# Shaping a minibinder for glutaredoxin-5

A tryptophan sits in a loop of mitochondrial monothiol glutaredoxin-5, its broad ring next to a proline, with charged helical residues nearby. That patch is the target of a 79-residue minibinder. All structures here are predicted, and all effects on binding are computed from them rather than measured.

Target sequence: MSFLRATSQTLRSSGATGALRQCALQRPVQFHTSATRLALSNDARQKIQKAVESNPLVVFMKGTPEMPMCGFSRTVIQILDVQGVDRKNVKTYNCLDDQELREGIKEFSSWPTIPQVYVQGEFTGGCDIMLSMHQSGELEKLLQDAKVLGPDPATHAA

Starting binder: QDLLDKFFEVLYQIENEEDKRLIARLFSPEVKRRMREQIKGKSEEETRQYLLNFFKNFIDDHDSPELKEIYEKLKEVLQ

Structure prediction before any mutation:
């Protein structure tokens, strides 16, 4: 379910104090860090980096393309649809399913809102930037270069 | 008067410590620079709408009574 669930399975509590049980402790809970946790772990950062590099078009959103859960996420999906993006070329992550991803993606991109769109591993923007690029024509070129639009124009015309 | 500067000045009025830390972390100087790039070339009305929509999107994800009050203040200050 969770994109970042595996990062919490790392044995971070294998510190040397006290009598440790032989059972693997996959206890991510630590005192003194709960209320003010800000840092994106290196493990979580690497997983997000791998995700945005593994697909030519990656969208972090609230909800899914068929059921967006906020108007900003819906708008991004609608823009991609209008541009003719083939849904099979889009990888989406529902940040409502993963609190660590929901917080982590903002740290990763240095951008405080969701949705976030990545093209060929690079952060393109959120809803407002996607709309501006759509209106200027820059988005169409970016998506063509990433090869995420529908069938090849030659194949389409044929 | 620079609307983006006014936007950040209102954010700095947040008193709740948790909200203050959240804003400091997520509305960094780098974010402000990126926002300035995004409003480049926009009219004042377009910039106002951009900033209000931006913060509304943020508080939809970070529910807090004081952040909602800040949103209402932004509607007044950015007019």
């Amino acid at each position: 379910m969770s994109f970042l669930r595996a990062t919490s399975q790392t044995l971070r509590s294998s510190g040397a104090t006290g009598a440790l049980r032989q059972c693997a402790l996959q206890r991510p809970v630590q005192f003194h860090t709960s209320a003010t946790r800000l840092a994106l772990s290196n493990d979580a950062r690497q997983k997000i980096q791998k995700a945005v590099e593994s697909n030519p078009l990656v969208v972090f959103m609230k909800g899914t393309p068929e059921m967006p859960m906020c108007g900003f996420s819906r708008t991004v999906i609608q823009i991609l649809d209008v541009q003719g993006v083939d849904r099979k070329n889009v990888k989406t992550y529902n940040c409502l399913d993963d609190q660590e991803l929901r917080e982590g993606i903002k740290e990763f991109s240095s951008w405080p809102t969701i949705p976030q769109v990545y093209v060929q591993g690079e952060f393109t923007g959120g809803c407002d930037i996607m709309l501006s690029m759509h209106q200027s024509g820059e988005l169409e070129k970016l998506l063509q270069d990433a090869k995420v639009l529908g069938p090849d124009p030659a194949t389409h015309a044929a | 008067q620079d609307l983006l500067d006014k936007f950040f000045e209102v954010l700095y009025q947040i008193e709740n410590e948790e909200d203050k830390r959240l804003i400091a972390r997520l509305f960094s100087p780098e974010v402000k620079r990126r926002m300035r790039e995004q409003i480049k070339g926009k009219s004042e009305e377009e910039t106002r709408q951009y900033l209000l929509n931006f913060f509304k999107n943020f508080i939809d994800d970070h529910d807090s009574p004081e952040l909602k009050e800040i949103y209402e203040k932004l509607k007044e200050v950015l007019q």

The tryptophan is the target's W111, and the binder meets it and its neighbours with helices 2, 3 and 4. Each mutant is made from the parent, meaning the best design so far, and every replacement is in the binder.

## 1. R34→N, N57→L, D60→I

The binder's R34 lies against target W111, and its D60 grazes target K62. Its N57 touches the target's F72 and T113 and hydrogen-bonds to the I114 backbone.

With these replacements, the predicted hold loosens sharply, so the parent stays. No reliable pose emerges. Leucine's side chain cannot hydrogen-bond, which may contribute.

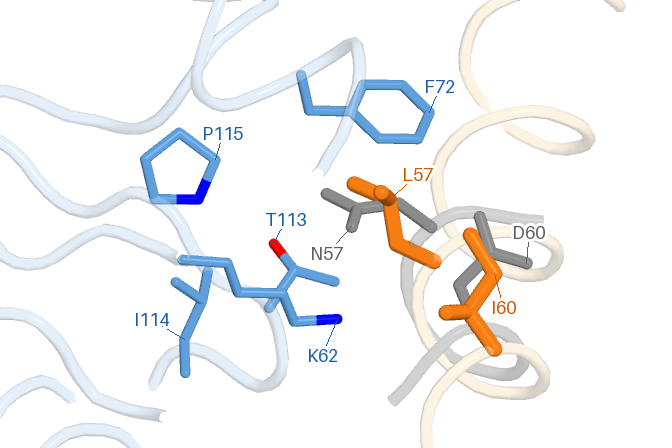
N57→L and D60→I overlaid on the parent's pose, with old side chains gray, new ones orange, and target residues including K62, F72 and I114 blue. Dashes in these pictures mark polar contacts in a single prediction; only those that persist from model to model count as bonds in the text.

## 2. L26→I, Q38→M, F54→A

The binder's L26 touches target K106, its Q38 meets target W111 and I129, and its F54 covers target W111, P112 and T113.

We'd expect binding far weaker than the parent's, and the mutant is dropped. Its placement is uncertain, but alanine may leave a hollow against the target loop.

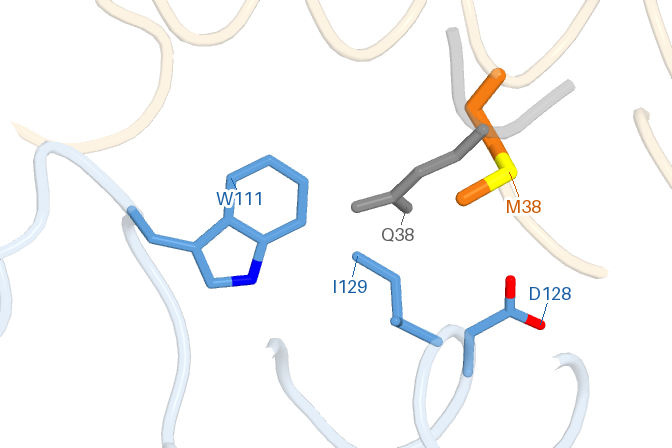
Q38→M overlaid on the parent's pose, beside target W111, D128 and I129.

## 3. R34→M, D60→Y, H62→Y

In the parent, R34 rests on target W111, D60 skims target K62, and H62, in a loop, hydrogen-bonds to target K106.

This combination seems to hurt predicted binding badly and is discarded. With no dependable pose, the cause is unclear, though methionine lacks arginine's charge and hydrogen-bond donors.

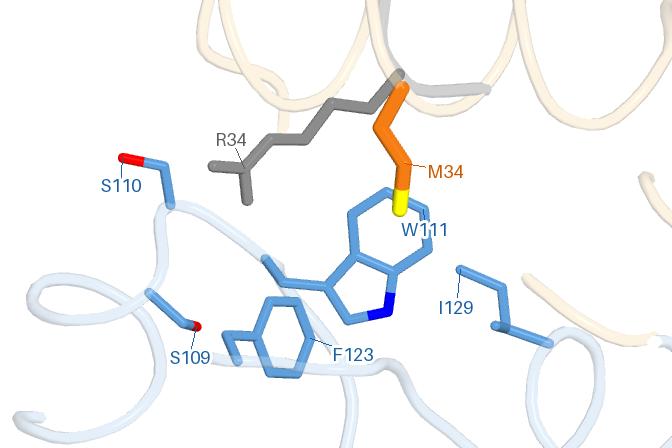
R34→M overlaid on the parent's pose, near target S109, S110, W111 and F123.

## 4. L26→M, N57→E, F58→L

The binder's L26 contacts target K106, its N57 bonds to the target's I114 backbone, and its F58 sits on target P112.

The change is predicted to reduce affinity greatly, and the parent remains. The complex is poorly defined. Glutamate is longer than asparagine and normally cannot donate a hydrogen bond, so it may suit that backbone poorly.

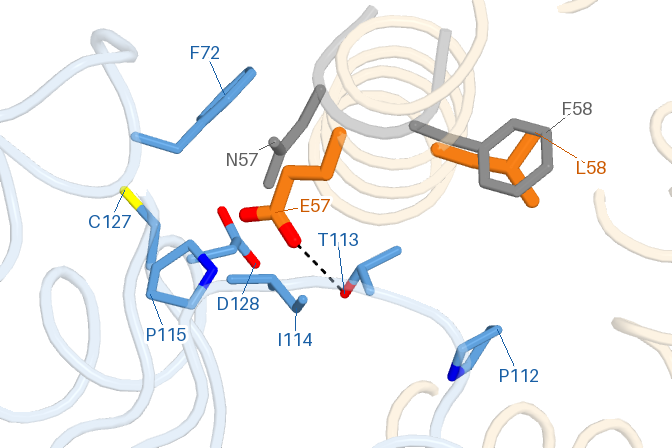
N57→E and F58→L with target F72, P112, T113 and I114.

## 5. R21→G, R34→D, F58→L

The binder's R21 only brushes target T36, while its R34 and F58 lean on target W111 and P112, respectively.

The modelled grip slackens dramatically, so nothing is kept. There is no trustworthy pose to inspect. Glycine could destabilize helix 2, and short, negative aspartate is probably a poor partner for a tryptophan ring.

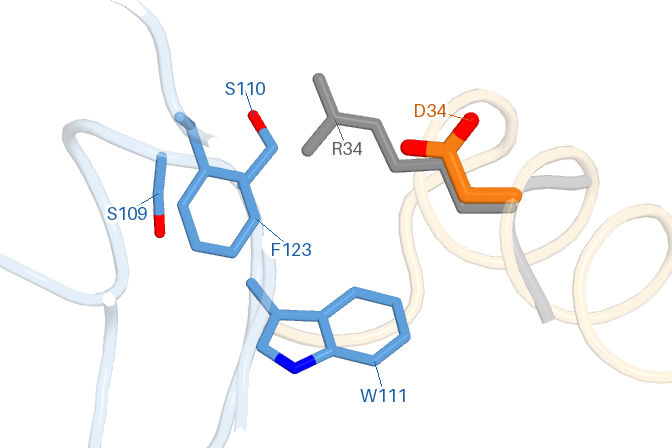
R34→D overlaid on the parent's pose, by target S109, S110, W111 and F123.

## 6. L26→F, Q38→F, H62→Y

The binder's L26 and H62 both engage target K106, and its Q38, on helix 3, touches target W111 and I129.

We'd expect stronger binding than the parent's, and this mutant becomes the new parent.

Binder F26 now reaches target P112 as well as K106. Binder F38 lies along the target helix at D128, I129 and S132, and binder Y62 hydrogen-bonds to target E103 and K106. The larger rings plausibly cover more surface, though none can be credited alone.

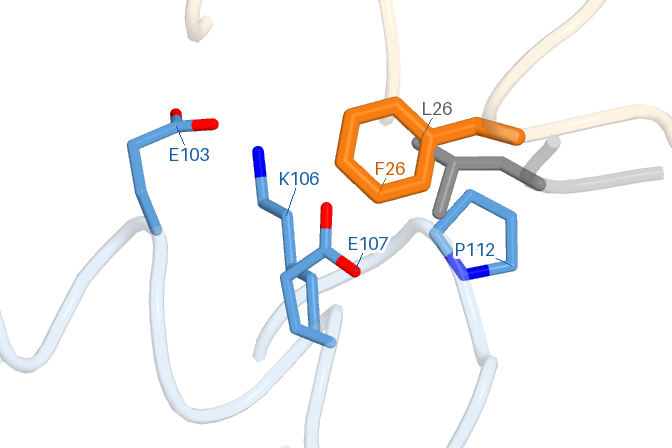
L26→F with target E103, K106, E107 and P112.

## 7. K42→L, F54→W, F58→R

The binder's K42 just reaches target S132. On helix 4, its F54 spans target W111 to T113, and its F58 meets target P112.

These replacements appear very damaging to predicted binding and are rejected. No convincing pose results. Tryptophan may crowd the loop, while arginine would put a charge against nonpolar proline.

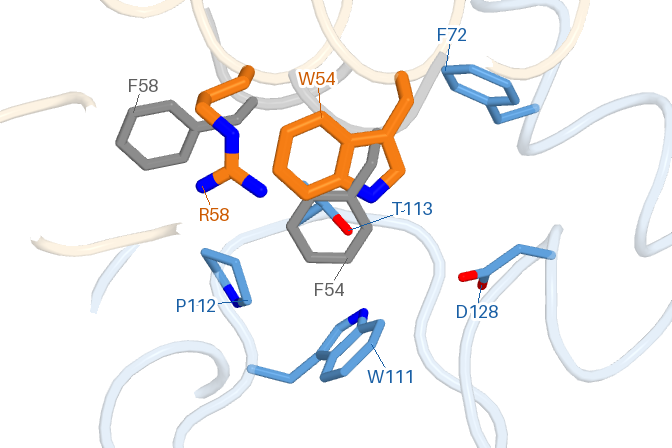
F54→W and F58→R with target W111, P112 and T113.

## 8. F54→L

The ring of binder F54 presses against the target's W111, P112 and T113.

Leucine is predicted to enhance affinity greatly, and it is carried forward.

Binder L54 touches target W111 and T113 but not P112, which also loses contact with binder F26. Meanwhile, the binder's E30 and V31 reach target S110, and its R34 gains a hydrogen bond to the target's S109 backbone. A smaller side chain that is still hydrophobic seems to let helix 3 settle against the loop.

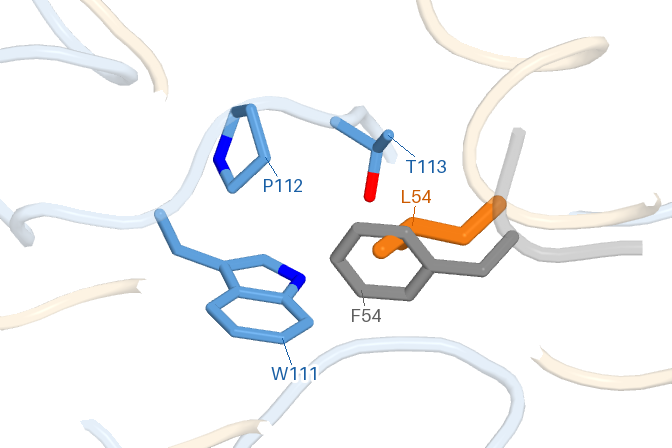
F54→L with target W111, P112 and T113.

## 9. D2→S, R25→Q, F27→K

The binder's D2 has no lasting target contact. On helix 2, its R25 forms salt bridges with target E103 and E107, and its F27 touches target P112.

The computed hold tightens, making this the new parent.

The binder's Q25 and F26 now rest on target P112, while its S2 and K27 have no steady partner. Binder F26 leaves target K106, binder V31 leaves target S110, and binder D61 sits near the like-charged target E103. Helix 2 may fit the proline better, but the contacts don't readily explain the gain.

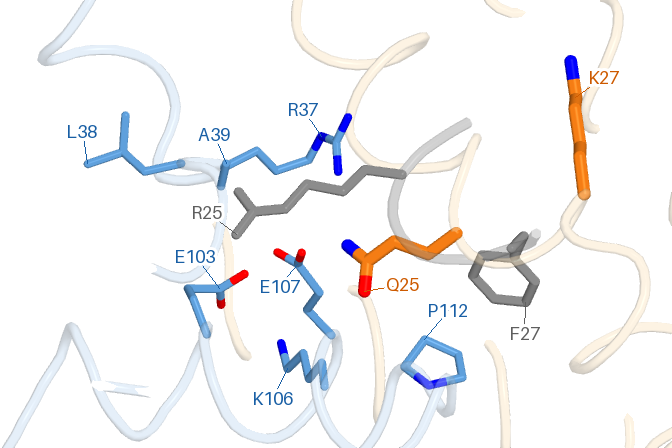
R25→Q and F27→K with target E103, K106, E107 and P112.

## 10. L54→H

In this parent, L54 nestles against target W111.

With histidine, we'd expect much weaker binding, so leucine stays. Binder H54 touches target W111 and T113, but binder R34 loses a hydrogen bond to the target's S110 backbone. A rigid, polar ring probably fits this spot less well and disturbs helix 3.

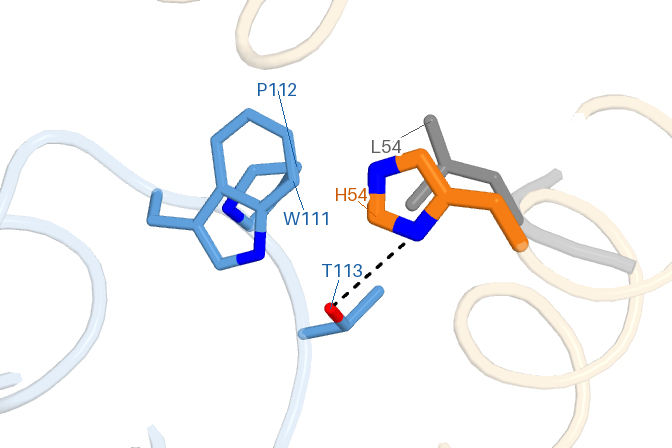
L54→H with target W111, P112 and T113.

## 11. Q25→R, V31→M, F38→Q

The binder's Q25 touches target P112, its V31 meets target W111 and P112, and its F38 covers target D128, I129 and S132.

The set seems to hurt modelled binding severely and is not kept.

Binder R25 regains a salt bridge to target E103 but approaches the target's positive K106. Binder M31 keeps valine's partners, and binder Q38 touches only target W111 and I129. The binder also loses R34's bond to target S110 and M35's contact with target W111, suggesting that helix 3 sits less snugly.

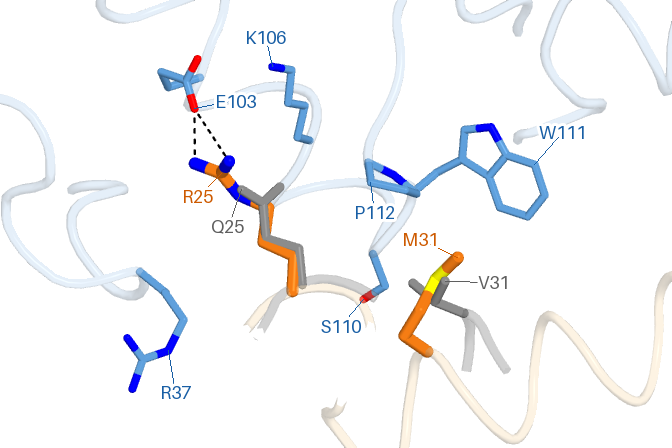
Q25→R and V31→M with target E103, K106, W111 and P112.

## 12. V31→M, L54→F, N57→D

The binder's V31 and L54 both touch target W111, while its N57 bonds to the target's I114 backbone.

Predicted affinity falls steeply, and the parent stands. The pose is unresolved. Restoring phenylalanine undoes the favorable replacement of mutant 8, although the other changes may also cost something.

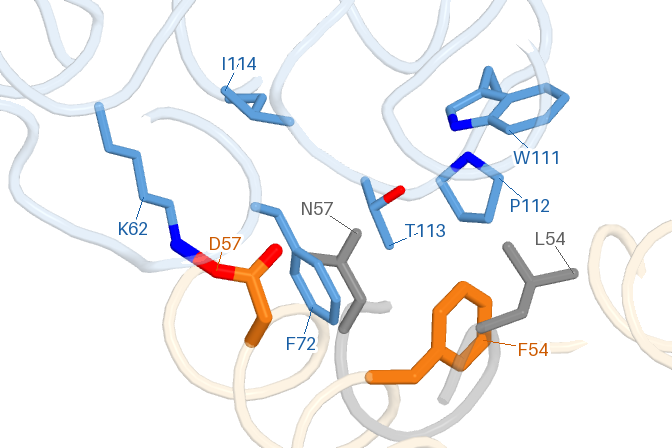
N57→D and L54→F with target F72, W111, T113 and I114.

## 13. N57→Y

Binder N57 tucks against the target's F72 and T113 while hydrogen-bonding to the I114 backbone.

With tyrosine, the predicted hold becomes far looser, so asparagine is retained. Binder Y57 touches only target F72. This lone replacement suggests that an aromatic contact cannot make up for a small amide's fit and backbone bond.

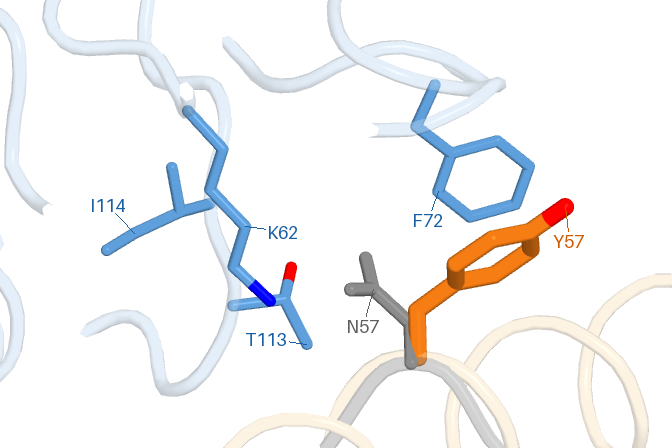
N57→Y with target K62, F72, T113 and I114.

## 14. F26→A, N53→L, D61→I

The binder's F26 contacts target P112, and its N53 contacts target F72. Its D61 forms salt bridges with the target's K62, R102 and K106.

We'd expect binding to fall far below the parent's, and the mutant is set aside. It cannot be placed reliably. Removing the negative charge from that positive cluster is a likely cause, though not an isolated one.

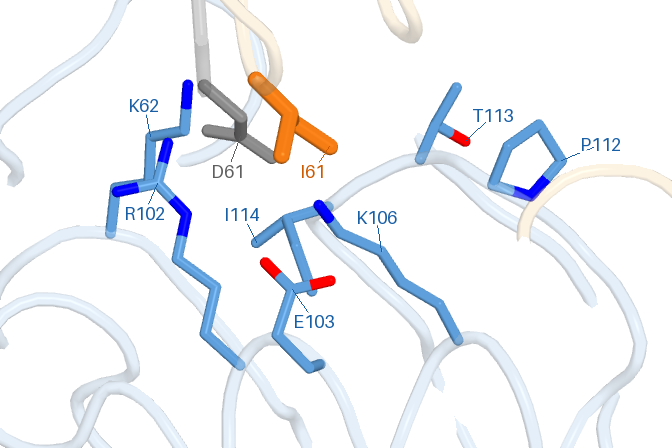
D61→I with target K62, R102, E103 and K106.

## 15. F26→L, F38→Q, E44→D

The binder's F26 lies on target P112, and its F38 on target D128, I129 and S132. Its E44 makes no consistent contact.

These changes look very harmful to computed binding, and the parent is kept.

Binder L26 hardly reaches target P112, and binder Q38 retains only target I129. The binder's E30 and R34 both let go of target S110. Smaller side chains apparently give up more than a new salt bridge, from binder D60 to target K62, can repay.

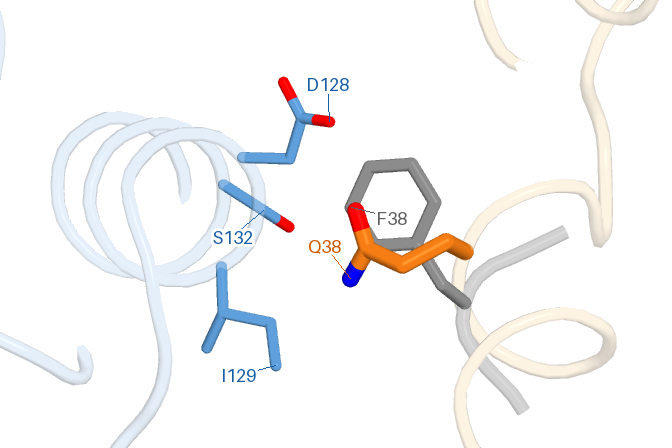
F38→Q with target D128, I129 and S132.

## 16. F38→Q, K42→M, N57→D

The binder's F38 covers the target helix around I129, its K42 grazes target S132, and its N57 bonds to the target's I114 backbone.

This is predicted to be a strongly affinity-reducing change and is not adopted. No clear pose forms. Losing the ring and losing asparagine's hydrogen-bond donor could both contribute.

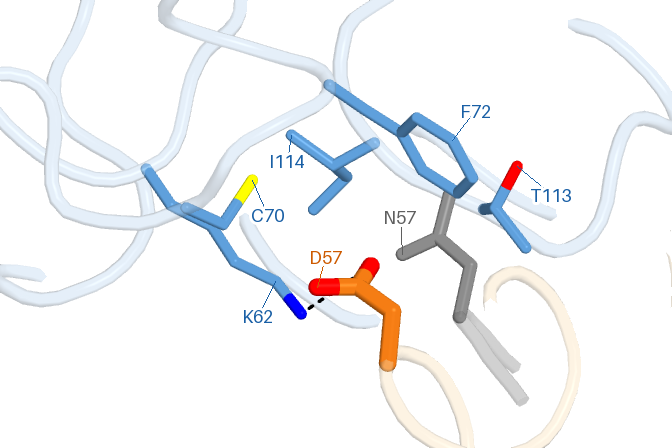
N57→D with target K62, F72, T113 and I114.

## What this target wants

The best design is mutant 9, predicted to bind far better than the start. It carries D2→S, R25→Q, L26→F, F27→K, Q38→F, F54→L and H62→Y.

Final binder: QSLLDKFFEVLYQIENEEDKRLIAQFKSPEVKRRMREFIKGKSEEETRQYLLNLFKNFIDDYDSPELKEIYEKLKEVLQ

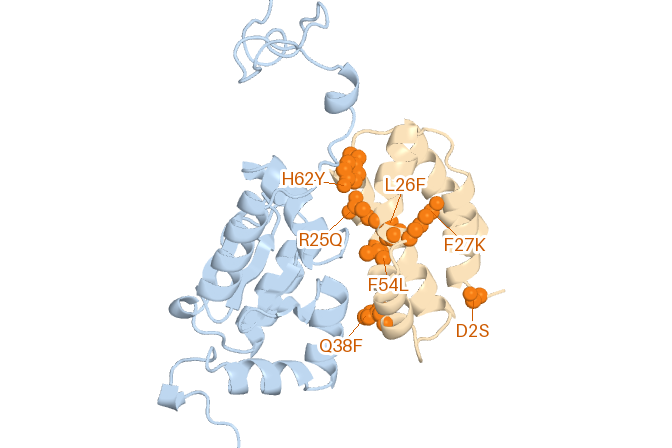
The final complex, with the target pale blue, the binder pale orange, and side chains that differ from the start as orange spheres.

The predictions favor close, uncrowded packing around the target's W111 and P112, supplied by the binder's Q25, F26, V31, R34, M35, L54 and F58. Single replacements give the clearest lessons. Binder position 54 prefers medium-sized, hydrophobic leucine to phenylalanine or histidine. Position 57 prefers asparagine, which bonds to the target's I114 backbone, to bulky tyrosine.

Evidence elsewhere comes from combined replacements and is less certain. It favors a binder with arginine at 34 to reach the target's S109 and S110 backbone, phenylalanine at 38 against target I129, aspartate at 61 facing target K62, R102 and K106, and tyrosine at 62 bonding to target E103 and K106.

The predictions argue against rings at binder position 54 and against shrinking the binder's F26 or F38. They also favor leaving its R34, N57, F58 and D61 alone, since every mutant that replaces one of them is expected to bind far more weakly.